The target is a DUF86 domain-containing protein from Paenibacillaceae, and the sequence used here may be just one domain of it.

Target sequence: MYQVNVEKIEEHLSYLERVLEKVIPVLKHEESAAEDMLTNLALERALHVALETIADVGNYLIDGFIMRDPGSYEDIVDILEDEKVIDSEMAAALKSVVNMRKKLITHYTTVDRQEVYTLLRTHSPQLQQFPARVRDYLAREL

Starting binder, a 66-residue minibinder: SNLSPEELQKLVNRRSFAEKKQRAENILAELARMLGAGMDRAEYDREAAKKEEVIRFLDEWYASVQ

Predicted complex (target, then binder):
């Protein structure tokens, strides 16, 4: 009935899981790695990978399951919540993550390292669960 | 051709939405066959309503761009 690019979805989810596996221990050790630029660049990249994964996986689901079209990254998250891929708690966390896109892409010379750290530390539990929620949806609807 | 980039994007969007509408209609036809083959009625109602809403949204979009 539906034609979903499960292979691409899994590729993106698996990469996010690998990135988070490396990043989460850093977030747990100290309130910040604010003085170490190498670590802060890795955290910026991890946040960027997370938001792009949300958008790319979201778009594969929207296309494959024939959902309504999004108008923004934030709207992708709203669609996933509306379709019950994710719940309202996860939707709030993922919106906070995707809203960093402009700062990371357009204003990258002024990215606040403490903001990046705080977002990842606050939302890493929800980011860790996102792959499982997508896989559960695929199991229910395919 | 003398179409602006905006005009070209509008044409591409119209074709893409028409194709998406056809895909949603094909899903409704599949759901109707599954109902006739014994699909749970409550499940059918939920799944069909999702696709009908997508079609309604696409029809409203078409009307707004006339």
């Amino acid at each position: 009935m539906y034609q979903v690019n499960v292979e691409k979805i899994e590729e993106h989810l698996s990469y996010l899981e690998r990135v988070l596996e490396k990043v989460i221990p850093v977030l747990k050790h100290e309130e910040s790695a604010a003085e170490d630029m190498l670590t802060n660049l890795a955290l910026e990249r991890a946040l960027h990978v997370a938001l792009e994964t949300i958008a790319d996986v979201g778009n594969y689901l929207i296309d494959g399951f024939i959902m309504r079209d999004p108008g923004s990254y934030e709207d992708i998250v709203d669609i996933l919540e509306d379709e019950k891929v994710i719940d309202s708690e996860m939707a709030a966390a993922l919106k906070s993550v995707v809203n960093m896109r402009k700062k990371l892409i357009t204003h990258y010379t002024t990215v606040d390292r403490q903001e990046v750290y705080t977002l990842l530390r606050t939302h890493s539990p929800q980011l860790q669960q996102f792959p499982a929620r997508v896989r559960d949806y695929l199991a229910r609807e395919l | 051709s003398n179409l602006s980039p905006e005009e070209l994007q509008k044409l591409v969007n119209r074709r893409s939405f028409a194709e998406k509408k056809q895909r949603a209609e094909n899903i409704l036809a599949e759901l109707a066959r599954m109902l006739g083959a014994g699909m749970d009625r409550a499940e059918y109602d939920r799944e069909a309503a999702k696709k009908e809403e997508v079609i309604r949204f696409l029809d409203e979009w078409y009307a707004s761009v006339q």

The site on the target combines loop residues (Met1, Tyr2 and the stretch from Ile66 to Asp69) with helical ones (Ile62 to Phe65, Asp82, Glu83, Arg140 and Glu141). It offers hydrophobic side chains, exposed backbone and several acidic groups. All structures and effects on binding described here come from computation, and none has been measured.

In the starting model, binder helix 1 presents Lys20 and Arg23 to the target's Asp69 and Asp63, while its Ile27, Glu30, Leu31 and Met34 gather around the target's Met1. From helix 2, Lys51 meets the target's Tyr2, Phe65 and Ile66, Val54 touches Met67, and Glu47 lies close to the like-charged Glu141. Each mutant is built on and compared with the reference, meaning the best design so far, which at first is the starting binder.

Lys20→Tyr + Glu30→Asp is predicted to weaken binding greatly. In the reference, Lys20 forms a salt bridge with the target's Asp69, donates a hydrogen bond to the Met67 backbone and lies against Ile66, while Glu30 rests on Met1. The mutant cannot be placed reliably on the target, so its new contacts are unknown. Tyrosine lacks lysine's charge and aspartate has less reach than glutamate, but the pair does not show which change matters more.

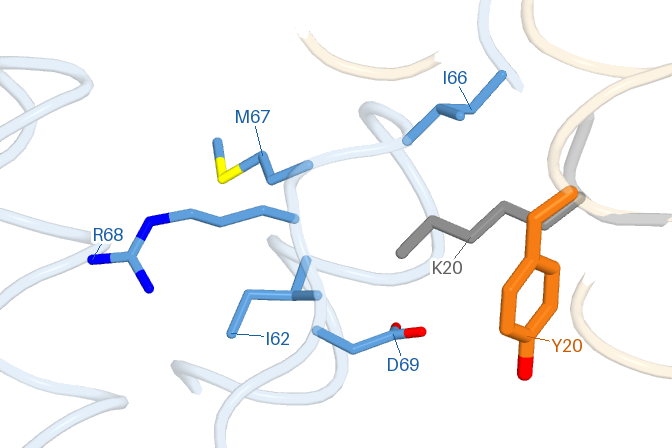
Lys20→Tyr laid onto the reference pose near target Ile66, Met67 and Asp69, with the old side chain gray, the new one orange and target residues blue. In every panel, a dashed line is a polar contact in that particular model; the text counts only contacts that most of the models share.

Lys20→Leu is expected to reduce affinity sharply. Again no dependable complex emerges, and here a single change is responsible. Leucine could in principle cover the target's Ile66, but it offers nothing to the Asp69 carboxylate or the Met67 backbone. This suggests that position 20 needs lysine's charged tip and that hydrocarbon alone is not enough.

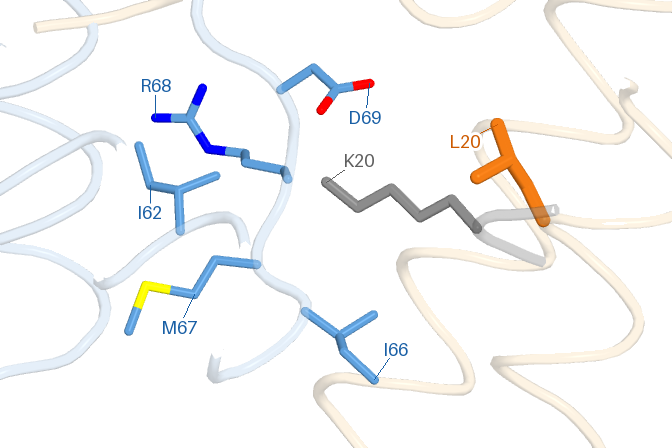
Lys20→Leu laid onto the reference pose, beside target Ile66, Met67 and Asp69.

The Ile27→Val + Lys51→Arg mutant is a poorer predicted binder. Val27 touches the same target residues as isoleucine did: Met1, Tyr2 and Ile66. Arg51 keeps the hydrogen bonds to Tyr2 and the Phe65 backbone but no longer lies against Ile66. Elsewhere, binder Val54 leaves Met67 and Lys50 comes to touch Glu83. Looser hydrophobic packing may account for the decline, though it cannot be assigned to either change.

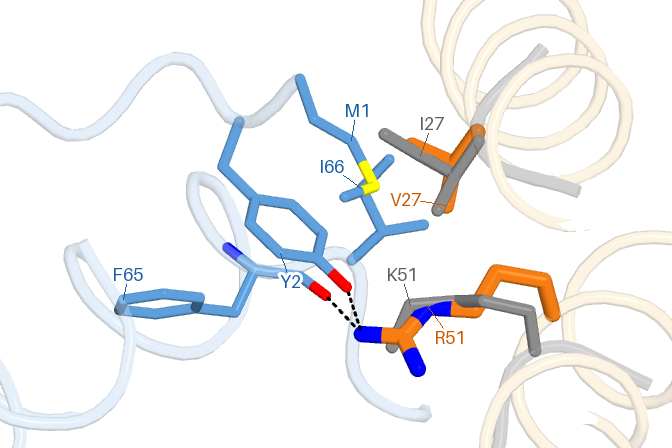
Ile27→Val and Lys51→Arg with target Met1, Tyr2, Phe65 and Ile66.

Lys20→Phe + Arg23→Met is computed to be highly unfavorable. The model finds no trustworthy arrangement of the two proteins. In the reference, Arg23 pairs with the target's Asp63 and hydrogen bonds to its backbone, much as Lys20 engages Asp69 and Met67. Both replacements are nonpolar, which probably leaves these target groups without partners.

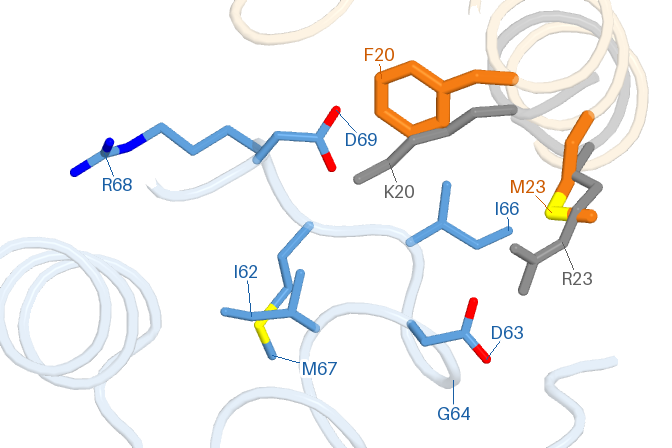
Lys20→Phe and Arg23→Met laid onto the reference pose, near target Asp63, Ile66, Met67 and Asp69.

Phe57→Arg is expected to enhance affinity. The phenylalanine, on helix 2, has no lasting contact with the target, whereas arginine reaches Glu83 and forms a salt bridge. The binder also shifts: Ser16 gains a hydrogen bond to the target's Asp69, Lys50 pairs with Glu141, Val54 meets Ile66, and Glu47 is no longer close to Glu141. In exchange, Ile27 leaves Ile66 and Lys51 loses its bond to the Phe65 backbone. Better charge matching along helix 2 is the likely reason for the gain. This mutant becomes the reference.

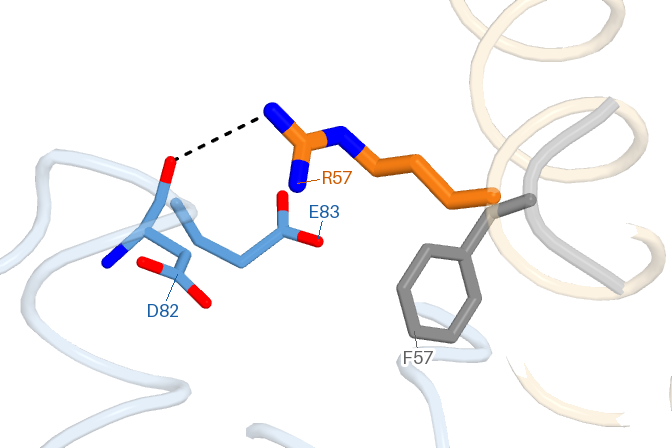
Phe57→Arg beside target Asp82 and Glu83, with the old binder laid onto the new pose.

With Arg23→Ile + Arg57→Thr, predicted binding is much weaker. The mutant has no well-defined position on the target. Isoleucine cannot supply Arg23's hydrogen bond to the Asp63 backbone, and threonine is too short and lacks the charge to replace the salt bridge from Arg57 to Glu83. Either loss could contribute.

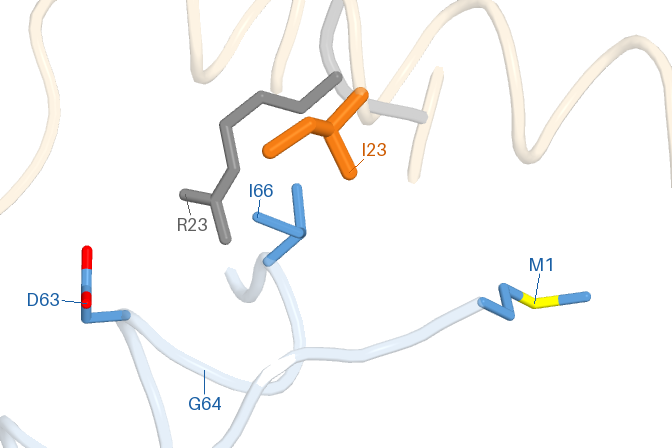
Arg23→Ile near target Met1, Asp63, Gly64 and Ile66.

Glu30→Tyr is expected to reduce affinity severely. Glu30, on helix 1, only rests against the target's Met1, yet replacing it leaves the model unsure where the binder sits. The ring may be too bulky for this spot, or glutamate may help the binder's own helix. That modest contact does not by itself explain so large an effect.

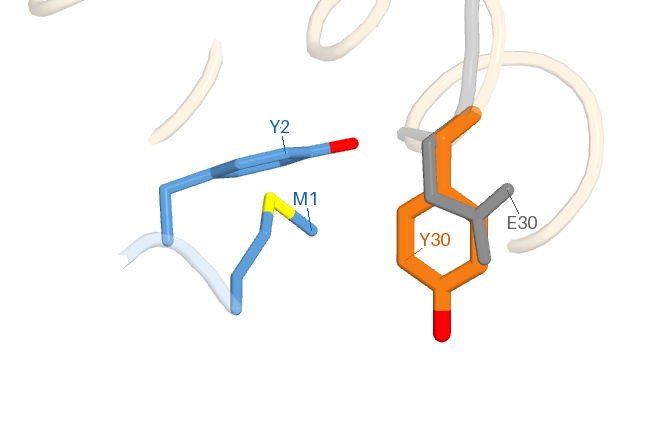
Glu30→Tyr laid onto the reference pose, next to target Met1 and Tyr2.

Arg57→Phe + Tyr62→Ile is computed to be unfavorable. Binder position 62 makes no sustained target contact with either side chain. The restored Phe57 leans on the target's Arg68, and the salt bridge to Glu83 is gone. As the pose shifts, the Ser16 bond to Asp69, the Lys50 pairing with Glu141 and the contact of binder Trp61 with Arg68 all disappear. Ile27 and Lys51 recover earlier contacts, but Glu47 is again near Glu141. This largely undoes the effects of Phe57→Arg, making position 57 the likelier cause.

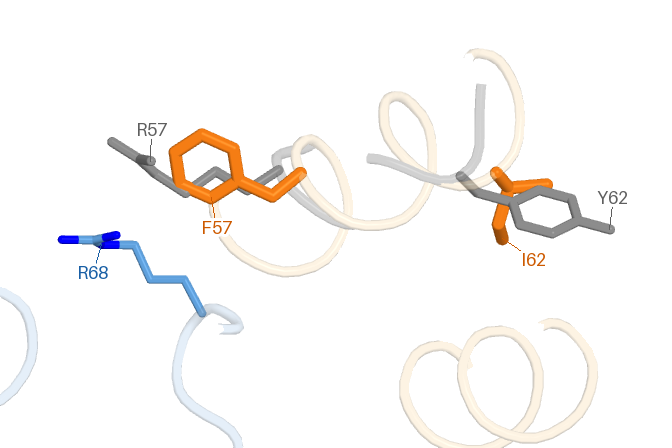
Arg57→Phe and Tyr62→Ile with target Arg68, the old binder laid onto the new pose.

Lys20→Glu + Lys50→Tyr gives a far poorer predicted binder. No credible bound structure results. In the reference, Lys20 pairs with the target's Asp69 and Lys50 with Glu141, and neither replacement can do the same. Glu20 would also bring a negative charge toward Asp69, so repulsion may add to the loss of attraction.

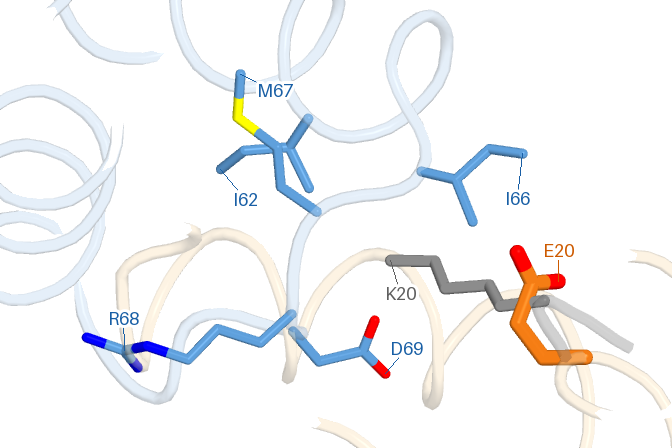
Lys20→Glu laid onto the reference pose, near target Ile66, Met67 and Asp69.

Ala18→Lys + Arg57→Phe is predicted to weaken binding. Position 18, on helix 1, stays clear of the target before and after. Phe57 again exchanges Glu83 for Arg68, and the shifted binder loses the same Ser16, Lys50 and Trp61 contacts. Ile27 returns to the target's Ile66 and Lys51 bonds to the backbone of Phe65 and Ile66, apparently without making up the difference. Seeing this pattern alongside a different second change supports the case for arginine at 57.

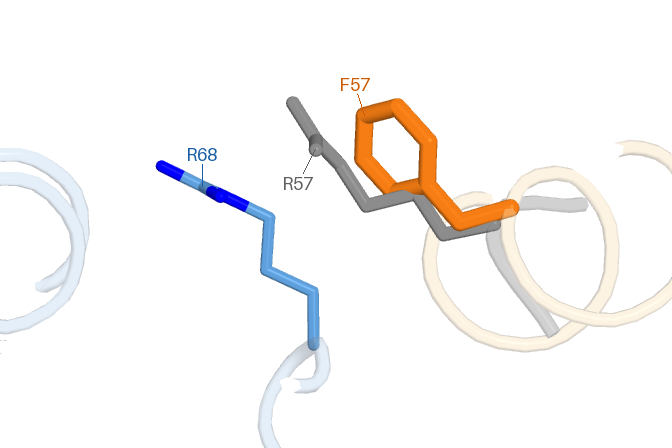
Arg57→Phe next to target Arg68, with the old binder laid onto the new pose.

Arg23→Leu is computed to be strongly unfavorable. Leucine keeps the contact with the target's Ile66 but cannot hydrogen bond to the Asp63 backbone. The binder moves, and Ser16, Lys50 and Arg57 lose their polar links to Asp69, Glu141 and Glu83. Lys50 pairs with Glu83 instead, Lys51 bonds to the Phe65 backbone and Val54 touches Met67. The Arg23 hydrogen bond therefore seems to help hold the whole binder in register.

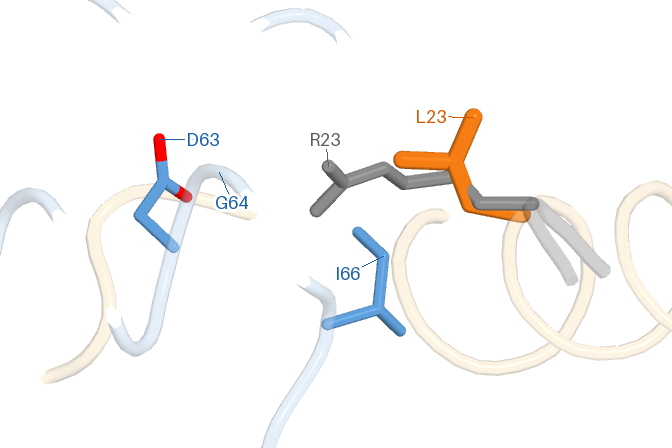
Arg23→Leu with target Asp63, Gly64 and Ile66.

For Leu31→Phe + Lys50→Tyr, a large drop in affinity is expected. The placement of the binder becomes uncertain. Leu31 sits against the target's Met1 in the reference, where a ring might crowd, and tyrosine cannot keep Lys50's salt bridge to Glu141. Both mutants with Tyr50 fare badly, but each carries another change, so its own cost is unresolved.

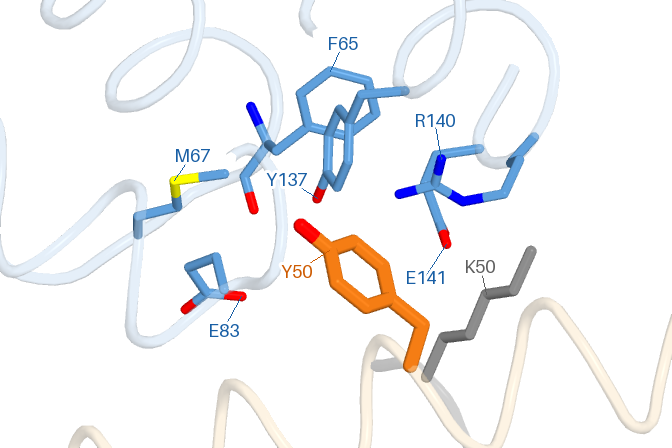
Lys50→Tyr laid onto the reference pose, among target Phe65, Met67, Glu83, Tyr137, Arg140 and Glu141.

Lys20→Gln + Leu58→Phe is predicted to weaken binding substantially. This mutant also yields no reliable complex. Glutamine can donate hydrogen bonds, but it is shorter than lysine and cannot form a salt bridge with the target's Asp69. Leu58 only grazes the loop from Ile66 to Arg68, and a larger ring there could be an added problem. The result fits a need for positive charge at 20 without isolating it.

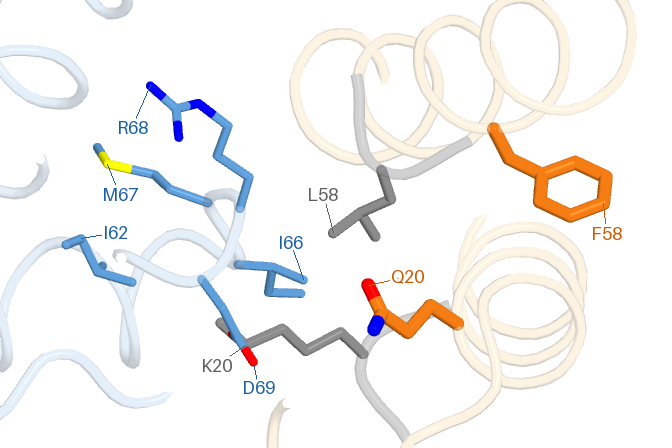
Lys20→Gln and Leu58→Phe laid onto the reference pose, near target Ile66, Met67, Arg68 and Asp69.

Glu30→Met is a poorer predicted binder than the reference. Methionine rests on the target's Met1 just as glutamate does, and the one contact lost is the distant salt bridge from Lys50 to Glu141. The local contacts offer no clear explanation. A flexible chain is tolerated better than tyrosine here, but making the position hydrophobic brings no benefit.

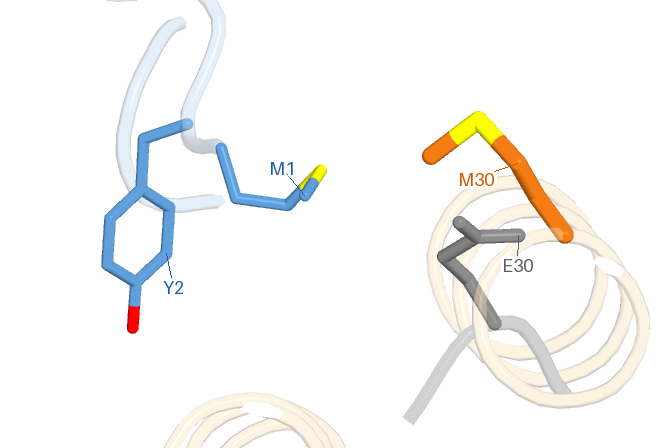
Glu30→Met beside target Met1 and Tyr2.

Ser16→Asp is expected to reduce affinity markedly. The serine hydroxyl, on helix 1, hydrogen bonds to the target's Asp69 in the reference, and without it the model cannot settle on a binding mode. Aspartate would remove that donor and set one carboxylate against another, a plausible source of repulsion right where Lys20 docks.

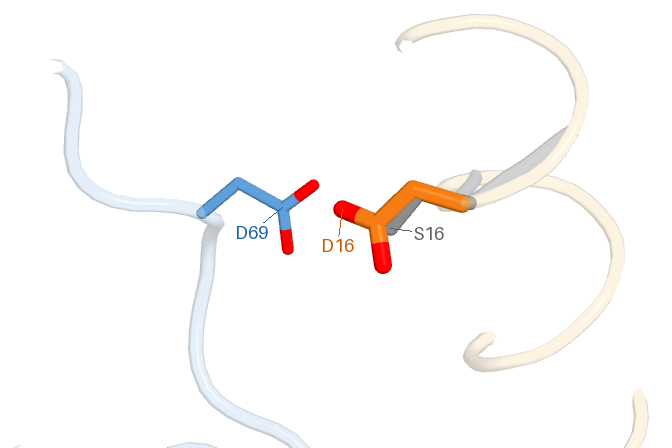
Ser16→Asp laid onto the reference pose, next to target Asp69.

Lys51→Val + Val54→Ser is computed to be favorable. In the current reference, Lys51 has no persistent target contact and Val54 lies against Ile66. Afterward, Val51 just brushes the target's Tyr2, and Ser54 lightly touches Tyr2, Phe65 and Ile66. On helix 1, Ala24 gains a contact with Ile66. Smaller side chains on helix 2 may let the target loop settle closer to helix 1, although neither change is tested alone. Both are carried forward in the new reference.

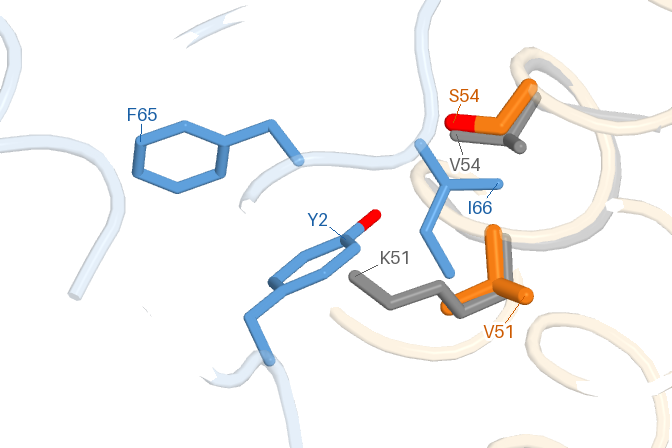
Lys51→Val and Val54→Ser with target Tyr2, Phe65 and Ile66.

Arg23→Lys is predicted to weaken binding. Lysine preserves both the hydrogen bond to the target's Asp63 backbone and the contact with Ile66. Farther away, Lys50 trades its salt bridge with Glu141 for a bond to that residue's backbone and contacts with Tyr2, and Trp61 comes off Asp69. The penalty is milder than with leucine, as might be expected when a donor is kept. Arginine's broader head may position the binder better, though the local contacts do not distinguish the two.

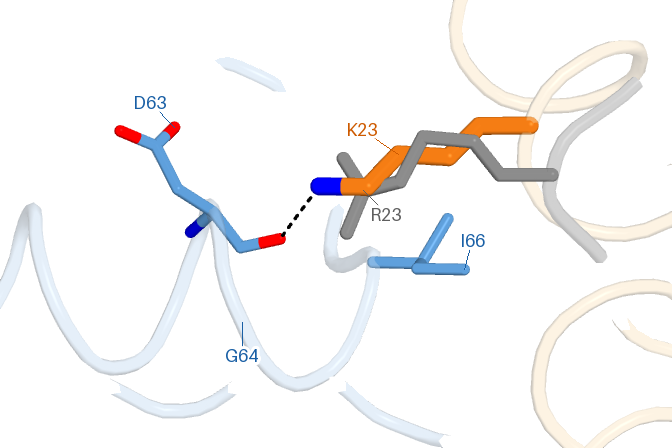
Arg23→Lys with target Asp63, Gly64 and Ile66.

The best design overall carries Lys51→Val + Val54→Ser + Phe57→Arg. It is a far better predicted binder than the starting design, and its interface is modelled with confidence.

Final binder: SNLSPEELQKLVNRRSFAEKKQRAENILAELARMLGAGMDRAEYDREAAKVEESIRRLDEWYASVQ

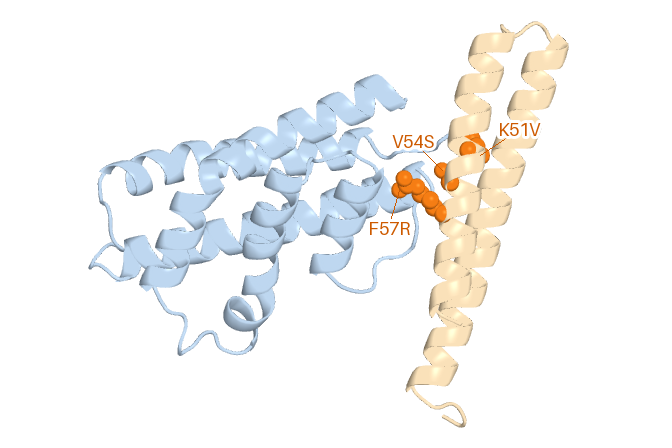
The whole final complex, with the target pale blue, the binder pale orange and the side chains that differ from the start as orange spheres.

The predictions favor a binder that surrounds the target's Ile66 loop with long, positively charged side chains. Lys20 bridges to Asp69 and bonds to the Met67 backbone, with the small neutral donor Ser16 also serving Asp69. Arg23 bonds to the Asp63 backbone and is preferred over lysine. On helix 2, Arg57 pairs with Glu83 and, in the final model, bonds to the Asp82 backbone, while Lys50 pairs with Glu141.

Nonpolar contacts complete the modelled interface: binder Ala24 against the target's Ile66, Ile27 against Met1 and Tyr2, Leu31 and Met34 against Met1, and Trp61 along Arg68 and Asp69. Compact valine and serine are favored as a pair at 51 and 54, and glutamate remains the best residue tried at 30, though it has no steady contact in the final model. The predictions argue against acidic residues facing Asp69, nonpolar replacements at 20 or 23, a return to phenylalanine at 57, and a bulky ring at 30.